User: How can an antibody grip a largely helical surface where acidic and basic side chains sit beside a hydrophobic patch? It has to pair those charges while covering the nonpolar groups. The target is a DUF2218 domain-containing protein from Actinomycetes.

Target sequence: MTILSSRADVPTDAPARYAKQLVSHLGRKAPFTEDADGAWTITVGEARGRILVGDGVLTLHVEASDVETLDRLEHALGSHLERFGARAGLTVAWRRDAD

Starting antibody Fv: VH: QVQLQQPGAELVKPGASVKLSCKASGYTFTNYLIHWVKQRPGRGLEWIGRIFPHNGYTKYNEKFKSKATLTVDKPSSTAYMQLSSLTSEDSAVYYCAREDVIGYAALDYWGQGTTVTVSS VL: QAVVTQESALTTSPGETVTLTCRSSTGAVRNGWGANWVQEKPDHLFTGLIGGTRYRVPGVPARFSGSLIGNKAALTITGAQTEDEAIYFCALSPFGGPVFGGGTKLTVL

This is the structural model for those sequences.
Amino acid sequence: MTILSSRADVPTDAPARYAKQLVSHLGRKAPFTEDADGAWTITVGEARGRILVGDGVLTLHVEASDVETLDRLEHALGSHLERFGARAGLTVAWRRDAD
Amino acid sequence: QVQLQQPGAELVKPGASVKLSCKASGYTFTNYLIHWVKQRPGRGLEWIGRIFPHNGYTKYNEKFKSKATLTVDKPSSTAYMQLSSLTSEDSAVYYCAREDVIGYAALDYWGQGTTVTVSS
Amino acid sequence: QAVVTQESALTTSPGETVTLTCRSSTGAVRNGWGANWVQEKPDHLFTGLIGGTRYRVPGVPARFSGSLIGNKAALTITGAQTEDEAIYFCALSPFGGPVFGGGTKLTVL
Repeated sequence: MTILSSRADVPTDAPARYAKQLVSHLGRKAPFTEDADGAWTITVGEARGRILVGDGVLTLHVEASDVETLDRLEHALGSHLERFGARAGLTVAWRRDAD
Repeated sequence: QVQLQQPGAELVKPGASVKLSCKASGYTFTNYLIHWVKQRPGRGLEWIGRIFPHNGYTKYNEKFKSKATLTVDKPSSTAYMQLSSLTSEDSAVYYCAREDVIGYAALDYWGQGTTVTVSS
Repeated sequence: QAVVTQESALTTSPGETVTLTCRSSTGAVRNGWGANWVQEKPDHLFTGLIGGTRYRVPGVPARFSGSLIGNKAALTITGAQTEDEAIYFCALSPFGGPVFGGGTKLTVL
């Protein structure tokens, strides 16, 4: 089984605030769990989305076993972040890992 | 409120094609997949396929790959299914239903269905 | 491909707990197959109840719950109501897309 992954690093001066907005909004549909590193993880079947709060950056990471599921997670995380950060001009650019 | 609006009926001739519509309202169209489902009396429900309006990606039930073509028009928030080379076996009620792209995959809202009658 | 099997009919009474099941010809239902439960009421009125095996659609009454029981997906109605009389379909997605069961006609007397 091949695991596909994708990542977006979003520069922002408010990464923790945007992370909380994402977790609160999407968490109504499926629970996030917080891990020891302070990252938030959502699991849908065998697919995973992660929100990582860094210094001046919010990192979104997704992994899935098929392209359709990867597309769904990228869109769910990325489009909501762009909406929340519209006034700040946030854009989410996904980079897929070579395999 | 969330609605998936479908025409009630289509009467078509054998050998023709028909393009069924499913107009979405009350939610962000690109955040939900649209599924198409066939229902005939005594035959239950058959999944035809789904489309992701965000990027147009489709997945089909193998049985329907040569019969159905799924498309979307994002500006009008409308999904379409074209059925080709119609026969009496295609007479059925056809539903669209949405599925959230995140969360746990419920087919939460359904259209009321379009009854397609193939008659000479 | 897979055949999804449900009870053809079940009868219950108001206030009783009833469990509908959904199984696959290919083996035990896996958590990742995302069992979906849909209610059909007269005049082709379809409403989603459960997705992802156990997650209730917002607005669906709390008496509806989904789970795995043994090798099967299950829909449990705790304290059935007369308005719960309907046909209930499950769908399993073991590979690629949903496969619907034949539906269970629930009668509440």

Reply: That depends on the reach and shape of each side chain as well as its charge. Every structure and binding effect here is computed, and none has been tested experimentally. HC and LC mark the antibody's heavy and light chains, each numbered sequentially rather than by an antibody scheme. Each step mutates the incumbent, the best design so far.

User: HC Asp100, in CDR-H3, forms a salt bridge with target Lys29 and a backbone hydrogen bond to target Arg72. Does D100T weaken binding?

Reply: Yes, it is predicted to weaken it greatly, so the starting design stays. The variant has no reliable bound arrangement. Threonine is neutral and branched, which suggests that losing the charge pair with Lys29 is costly.

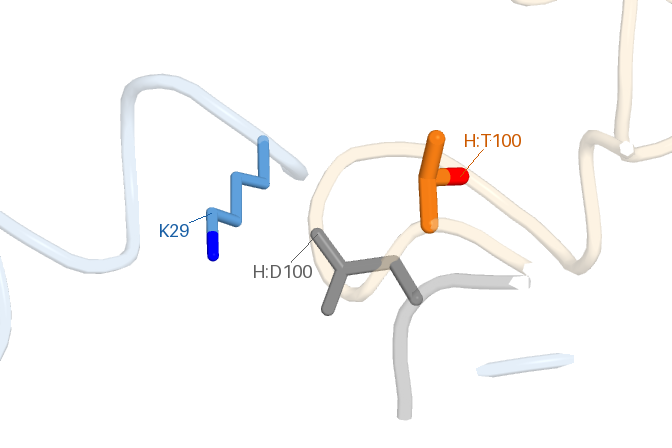
HC D100T overlaid on the incumbent's pose near target Lys29, with the old side chain gray, the new one orange and target residues blue. Dashes in these pictures mark polar contacts in a single prediction; the text follows the consensus of the predictions, so the two can differ.

User: HC Lys59, in CDR-H2, only grazes target Glu68. Does K59Q lose or gain affinity?

Reply: It loses a great deal of predicted affinity and is dropped. Its placement on the target becomes uncertain, which so slight a contact doesn't explain.

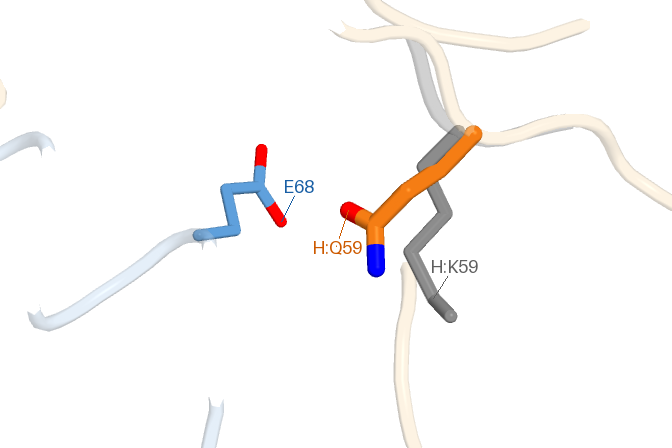
HC K59Q superimposed on the incumbent's pose, beside target Glu68.

User: HC Tyr104, in CDR-H3, rests against target Ala30 and hydrogen-bonds to the backbone of target Thr43. Would Y104R outcompete the incumbent?

Reply: Yes, plausibly: it is predicted to bind better and becomes the incumbent. Arg104 lies against target Ala30 and Pro31 and hydrogen-bonds to the backbone of target Lys29. Its long, flexible side chain probably suits this loop, covering it while offering a donor to a backbone carbonyl.

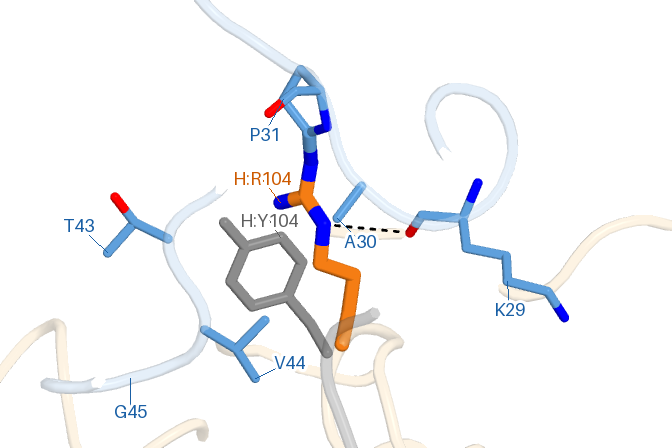
HC Y104R among target Lys29, Ala30, Pro31 and Thr43.

User: HC Ile102, also in CDR-H3, nestles among target Leu26, Lys29, Ile42, Leu73 and Ala76. Does I102R weaken binding?

Reply: Yes, modelled binding falls sharply, and no dependable complex emerges. The likely problem is forcing a long, charged group into a mostly hydrophobic pocket.

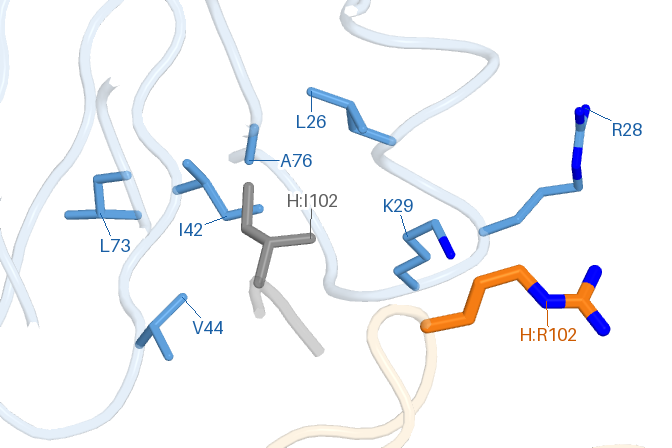
HC I102R overlaid on the incumbent's pose, with target Leu26, Lys29, Ile42, Leu73 and Ala76.

User: Does I102N, putting a smaller residue in that same pocket, lose or gain affinity?

Reply: It is expected to lose heavily, again without a settled placement, so Ile102 stays. Asparagine is close to isoleucine in size, so the two mutations together suggest that the pocket needs a nonpolar occupant.

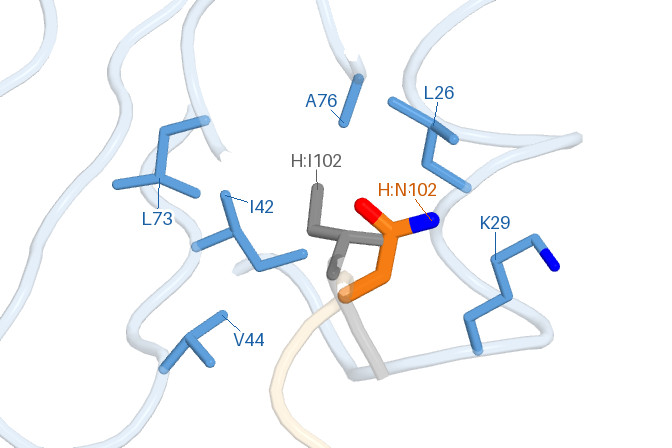
HC I102N set on the incumbent's pose, amid target Leu26, Ile42, Leu73 and Ala76.

User: Next door, HC Gly103 brushes target Lys29 and Val44. Would G103E outcompete the incumbent?

Reply: No, the prediction is that it would lose. Glu103 only skims target Lys29 and Arg72, forming no salt bridge, and HC Ile102 loses contact with target Leu73. Adding a side chain may shift the loop and partly unseat its neighbor.

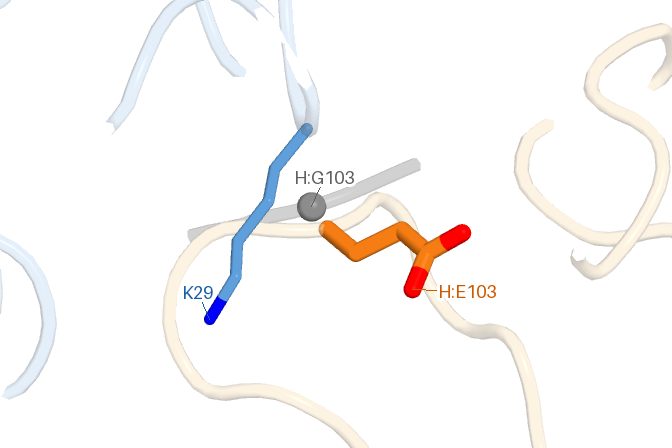
HC G103E next to target Lys29.

User: HC Phe52, in CDR-H2, lies across target Asp71, Arg72 and His75. Does F52Y weaken binding?

Reply: Yes, the computed loss is large, and the variant cannot be placed with confidence. Tyrosine adds only a hydroxyl, so perhaps the ring sits too snugly against the helix to accommodate it.

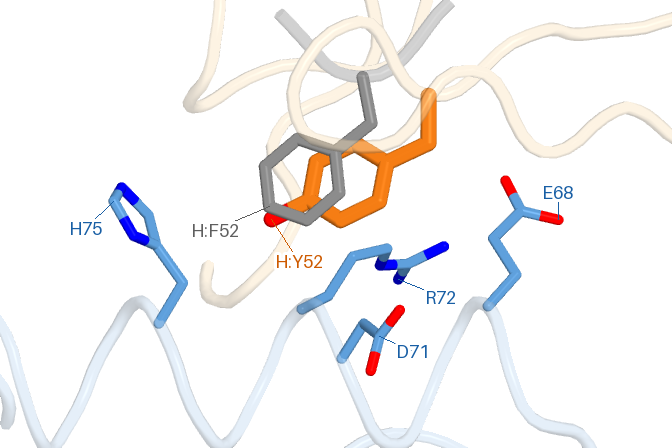
HC F52Y with target Glu68, Asp71, Arg72 and His75.

User: Back at HC Lys59, with its faint contact to target Glu68, does K59P lose or gain affinity?

Reply: It loses much of its predicted affinity, leaving the binding geometry unresolved. Proline could distort the backbone, but glutamine fares badly too. Both remove a positive charge near Glu68, a possible shared cause that the contacts don't establish.

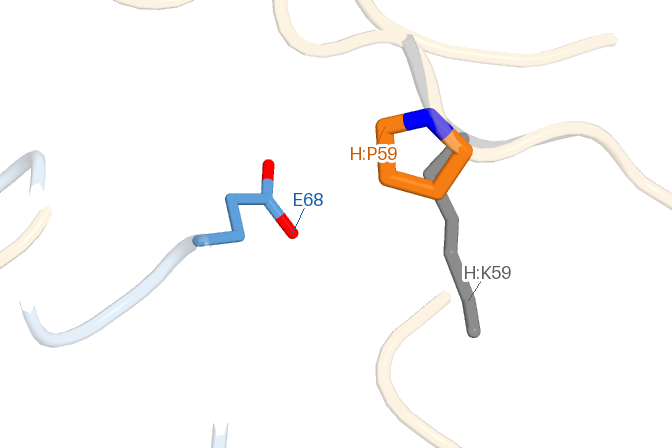
HC K59P overlaid on the incumbent's pose, near target Glu68.

User: HC Leu33, in CDR-H1, leans on target Arg72. Would L33V outcompete the incumbent?

Reply: No, it is expected to lose by a wide margin, with no trustworthy bound structure. Valine is still hydrophobic, but it is shorter and may not reach far enough to support the arginine.

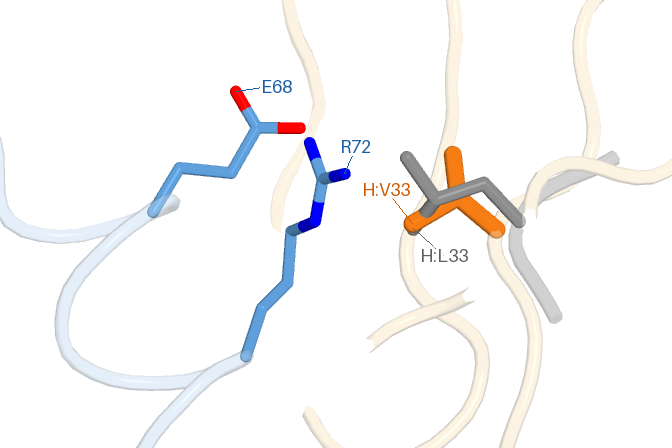
HC L33V beside target Glu68 and Arg72.

User: LC Arg54, in CDR-L2, has no consistent contact with the target. Does R54S weaken binding?

Reply: No, predicted binding looks about the same, and the mutation isn't kept. Ser54 makes no lasting contact either, which probably explains the indifference. HC Arg50 loses its close packing against target Glu68, at no evident cost.

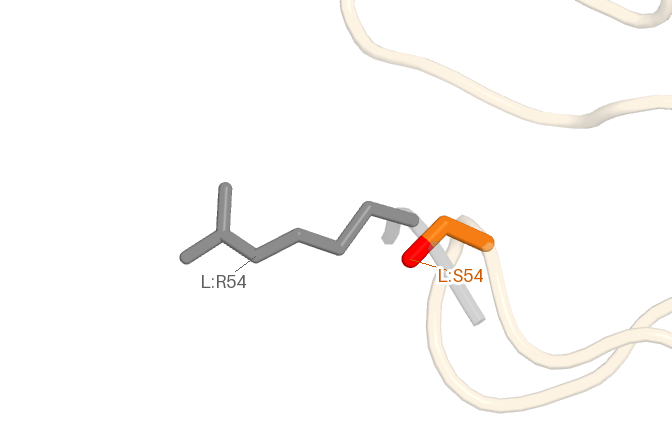
LC R54S, with no target residue near enough to draw.

User: HC Glu99, in CDR-H3, forms a salt bridge with target Arg72. Does E99D lose or gain affinity?

Reply: It suffers a large predicted loss, and its position on the target is unclear. Aspartate keeps the charge but is a methylene shorter, so the salt bridge probably depends on reach.

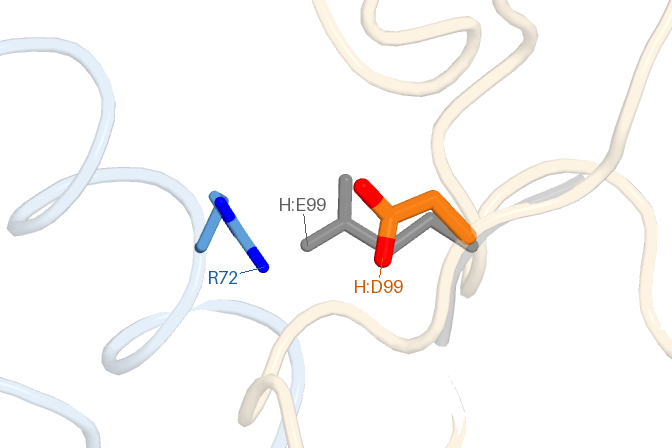
HC E99D superimposed on the incumbent's pose, with target Arg72.

User: HC His54, in CDR-H2, presses against target His75 and hydrogen-bonds to it. Would H54N outcompete the incumbent?

Reply: No, it is modelled as far weaker, without a well-defined complex. Asparagine can form hydrogen bonds, but it may lack the ring surface and geometry that this pairing needs.

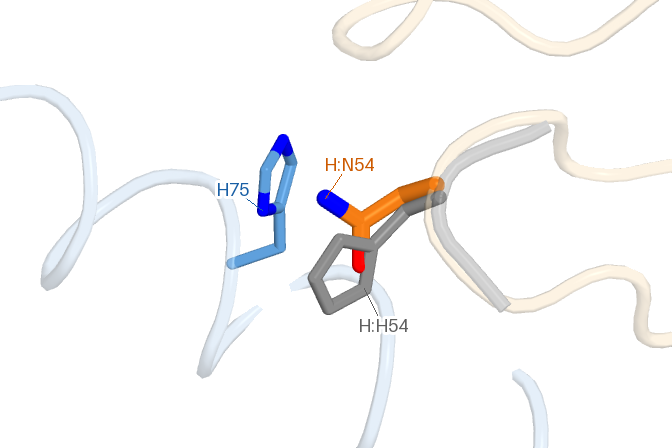
HC H54N set on the incumbent's pose, beside target His75.

User: HC Tyr57, in the same loop, sits against target Glu68. Does Y57F weaken binding?

Reply: Yes, it is predicted to, so tyrosine stays. Phe57 contacts target Asp71 instead, and HC Ile102 loses its contact with target Lys29. The hydroxyl may help orient the ring on this acidic surface, though no hydrogen bond from it to the target is evident.

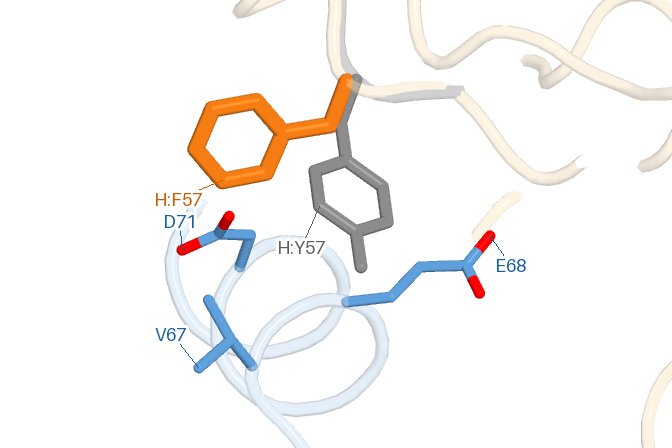
HC Y57F with target Val67, Glu68 and Asp71.

User: HC Asn31, in CDR-H1, hydrogen-bonds to target His75. Does N31D lose or gain affinity?

Reply: It gains predicted affinity and joins Y104R in the incumbent. Asp31 keeps the bond to His75 and adds a salt bridge with target Arg83. The benefit likely comes from adding a complementary charge with almost no change in shape.

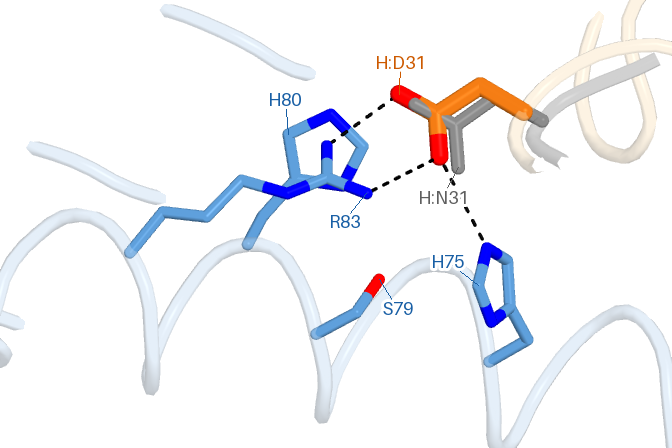
HC N31D among target His75, Ser79, His80 and Arg83.

User: HC Val101, in CDR-H3, rests on target Arg72. Would V101I outcompete the incumbent?

Reply: Yes, plausibly: its computed binding is better, and the mutation is kept. Ile101 touches target Arg72, His75 and Ala76, and its backbone hydrogen-bonds to Arg72. Elsewhere, HC Thr30 gains a hydrogen bond to His75, and HC Ile102 reaches target Val44. The extra carbon probably fills space along the helix and settles nearby contacts.

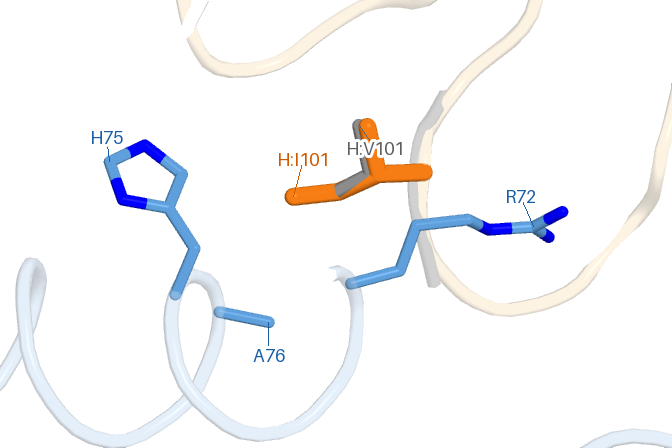
HC V101I with target Arg72, His75 and Ala76.

User: Which design is best overall?

Reply: HC N31D+V101I+Y104R, with the LC unchanged, is predicted to bind far better than the start, and its interface is modelled with confidence.

Final sequence: VH: QVQLQQPGAELVKPGASVKLSCKASGYTFTDYLIHWVKQRPGRGLEWIGRIFPHNGYTKYNEKFKSKATLTVDKPSSTAYMQLSSLTSEDSAVYYCAREDIIGRAALDYWGQGTTVTVSS VL: QAVVTQESALTTSPGETVTLTCRSSTGAVRNGWGANWVQEKPDHLFTGLIGGTRYRVPGVPARFSGSLIGNKAALTITGAQTEDEAIYFCALSPFGGPVFGGGTKLTVL

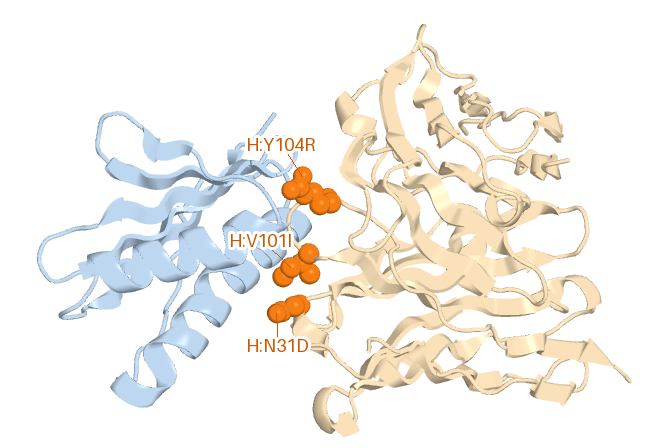
The whole final complex, with the target pale blue, the antibody pale orange and the side chains of HC N31D+V101I+Y104R as orange spheres.

User: What does this target want from a binder?

Reply: The predictions favor a heavy-chain grip centered on target Arg72 and His75. Around Arg72, they favor a full-length glutamate at HC 99, leucine at HC 33, phenylalanine at HC 52 and isoleucine over valine at HC 101. His75 is met by the ring of HC His54 and by hydrogen bonds from that residue, HC Thr30 and HC Asp31. The hydrophobic pocket around target Ile42 and Ala76 calls for a nonpolar side chain such as HC Ile102.

Matched charges surround this core: HC Asp31 with target Arg83, HC Asp100 with target Lys29, and HC Arg50, which no step varies, with target Glu68. Arginine is preferred to tyrosine at HC 104, although only its contact with target Ala30 persists in the final model. The predictions also favor keeping HC Gly103, Tyr57 and Lys59, even though none makes a firm contact there.

They argue against polar groups in the pocket, removing the charge that faces Lys29, and shortening the side chains around Arg72. Even conservative mutations can carry a large predicted cost on this surface.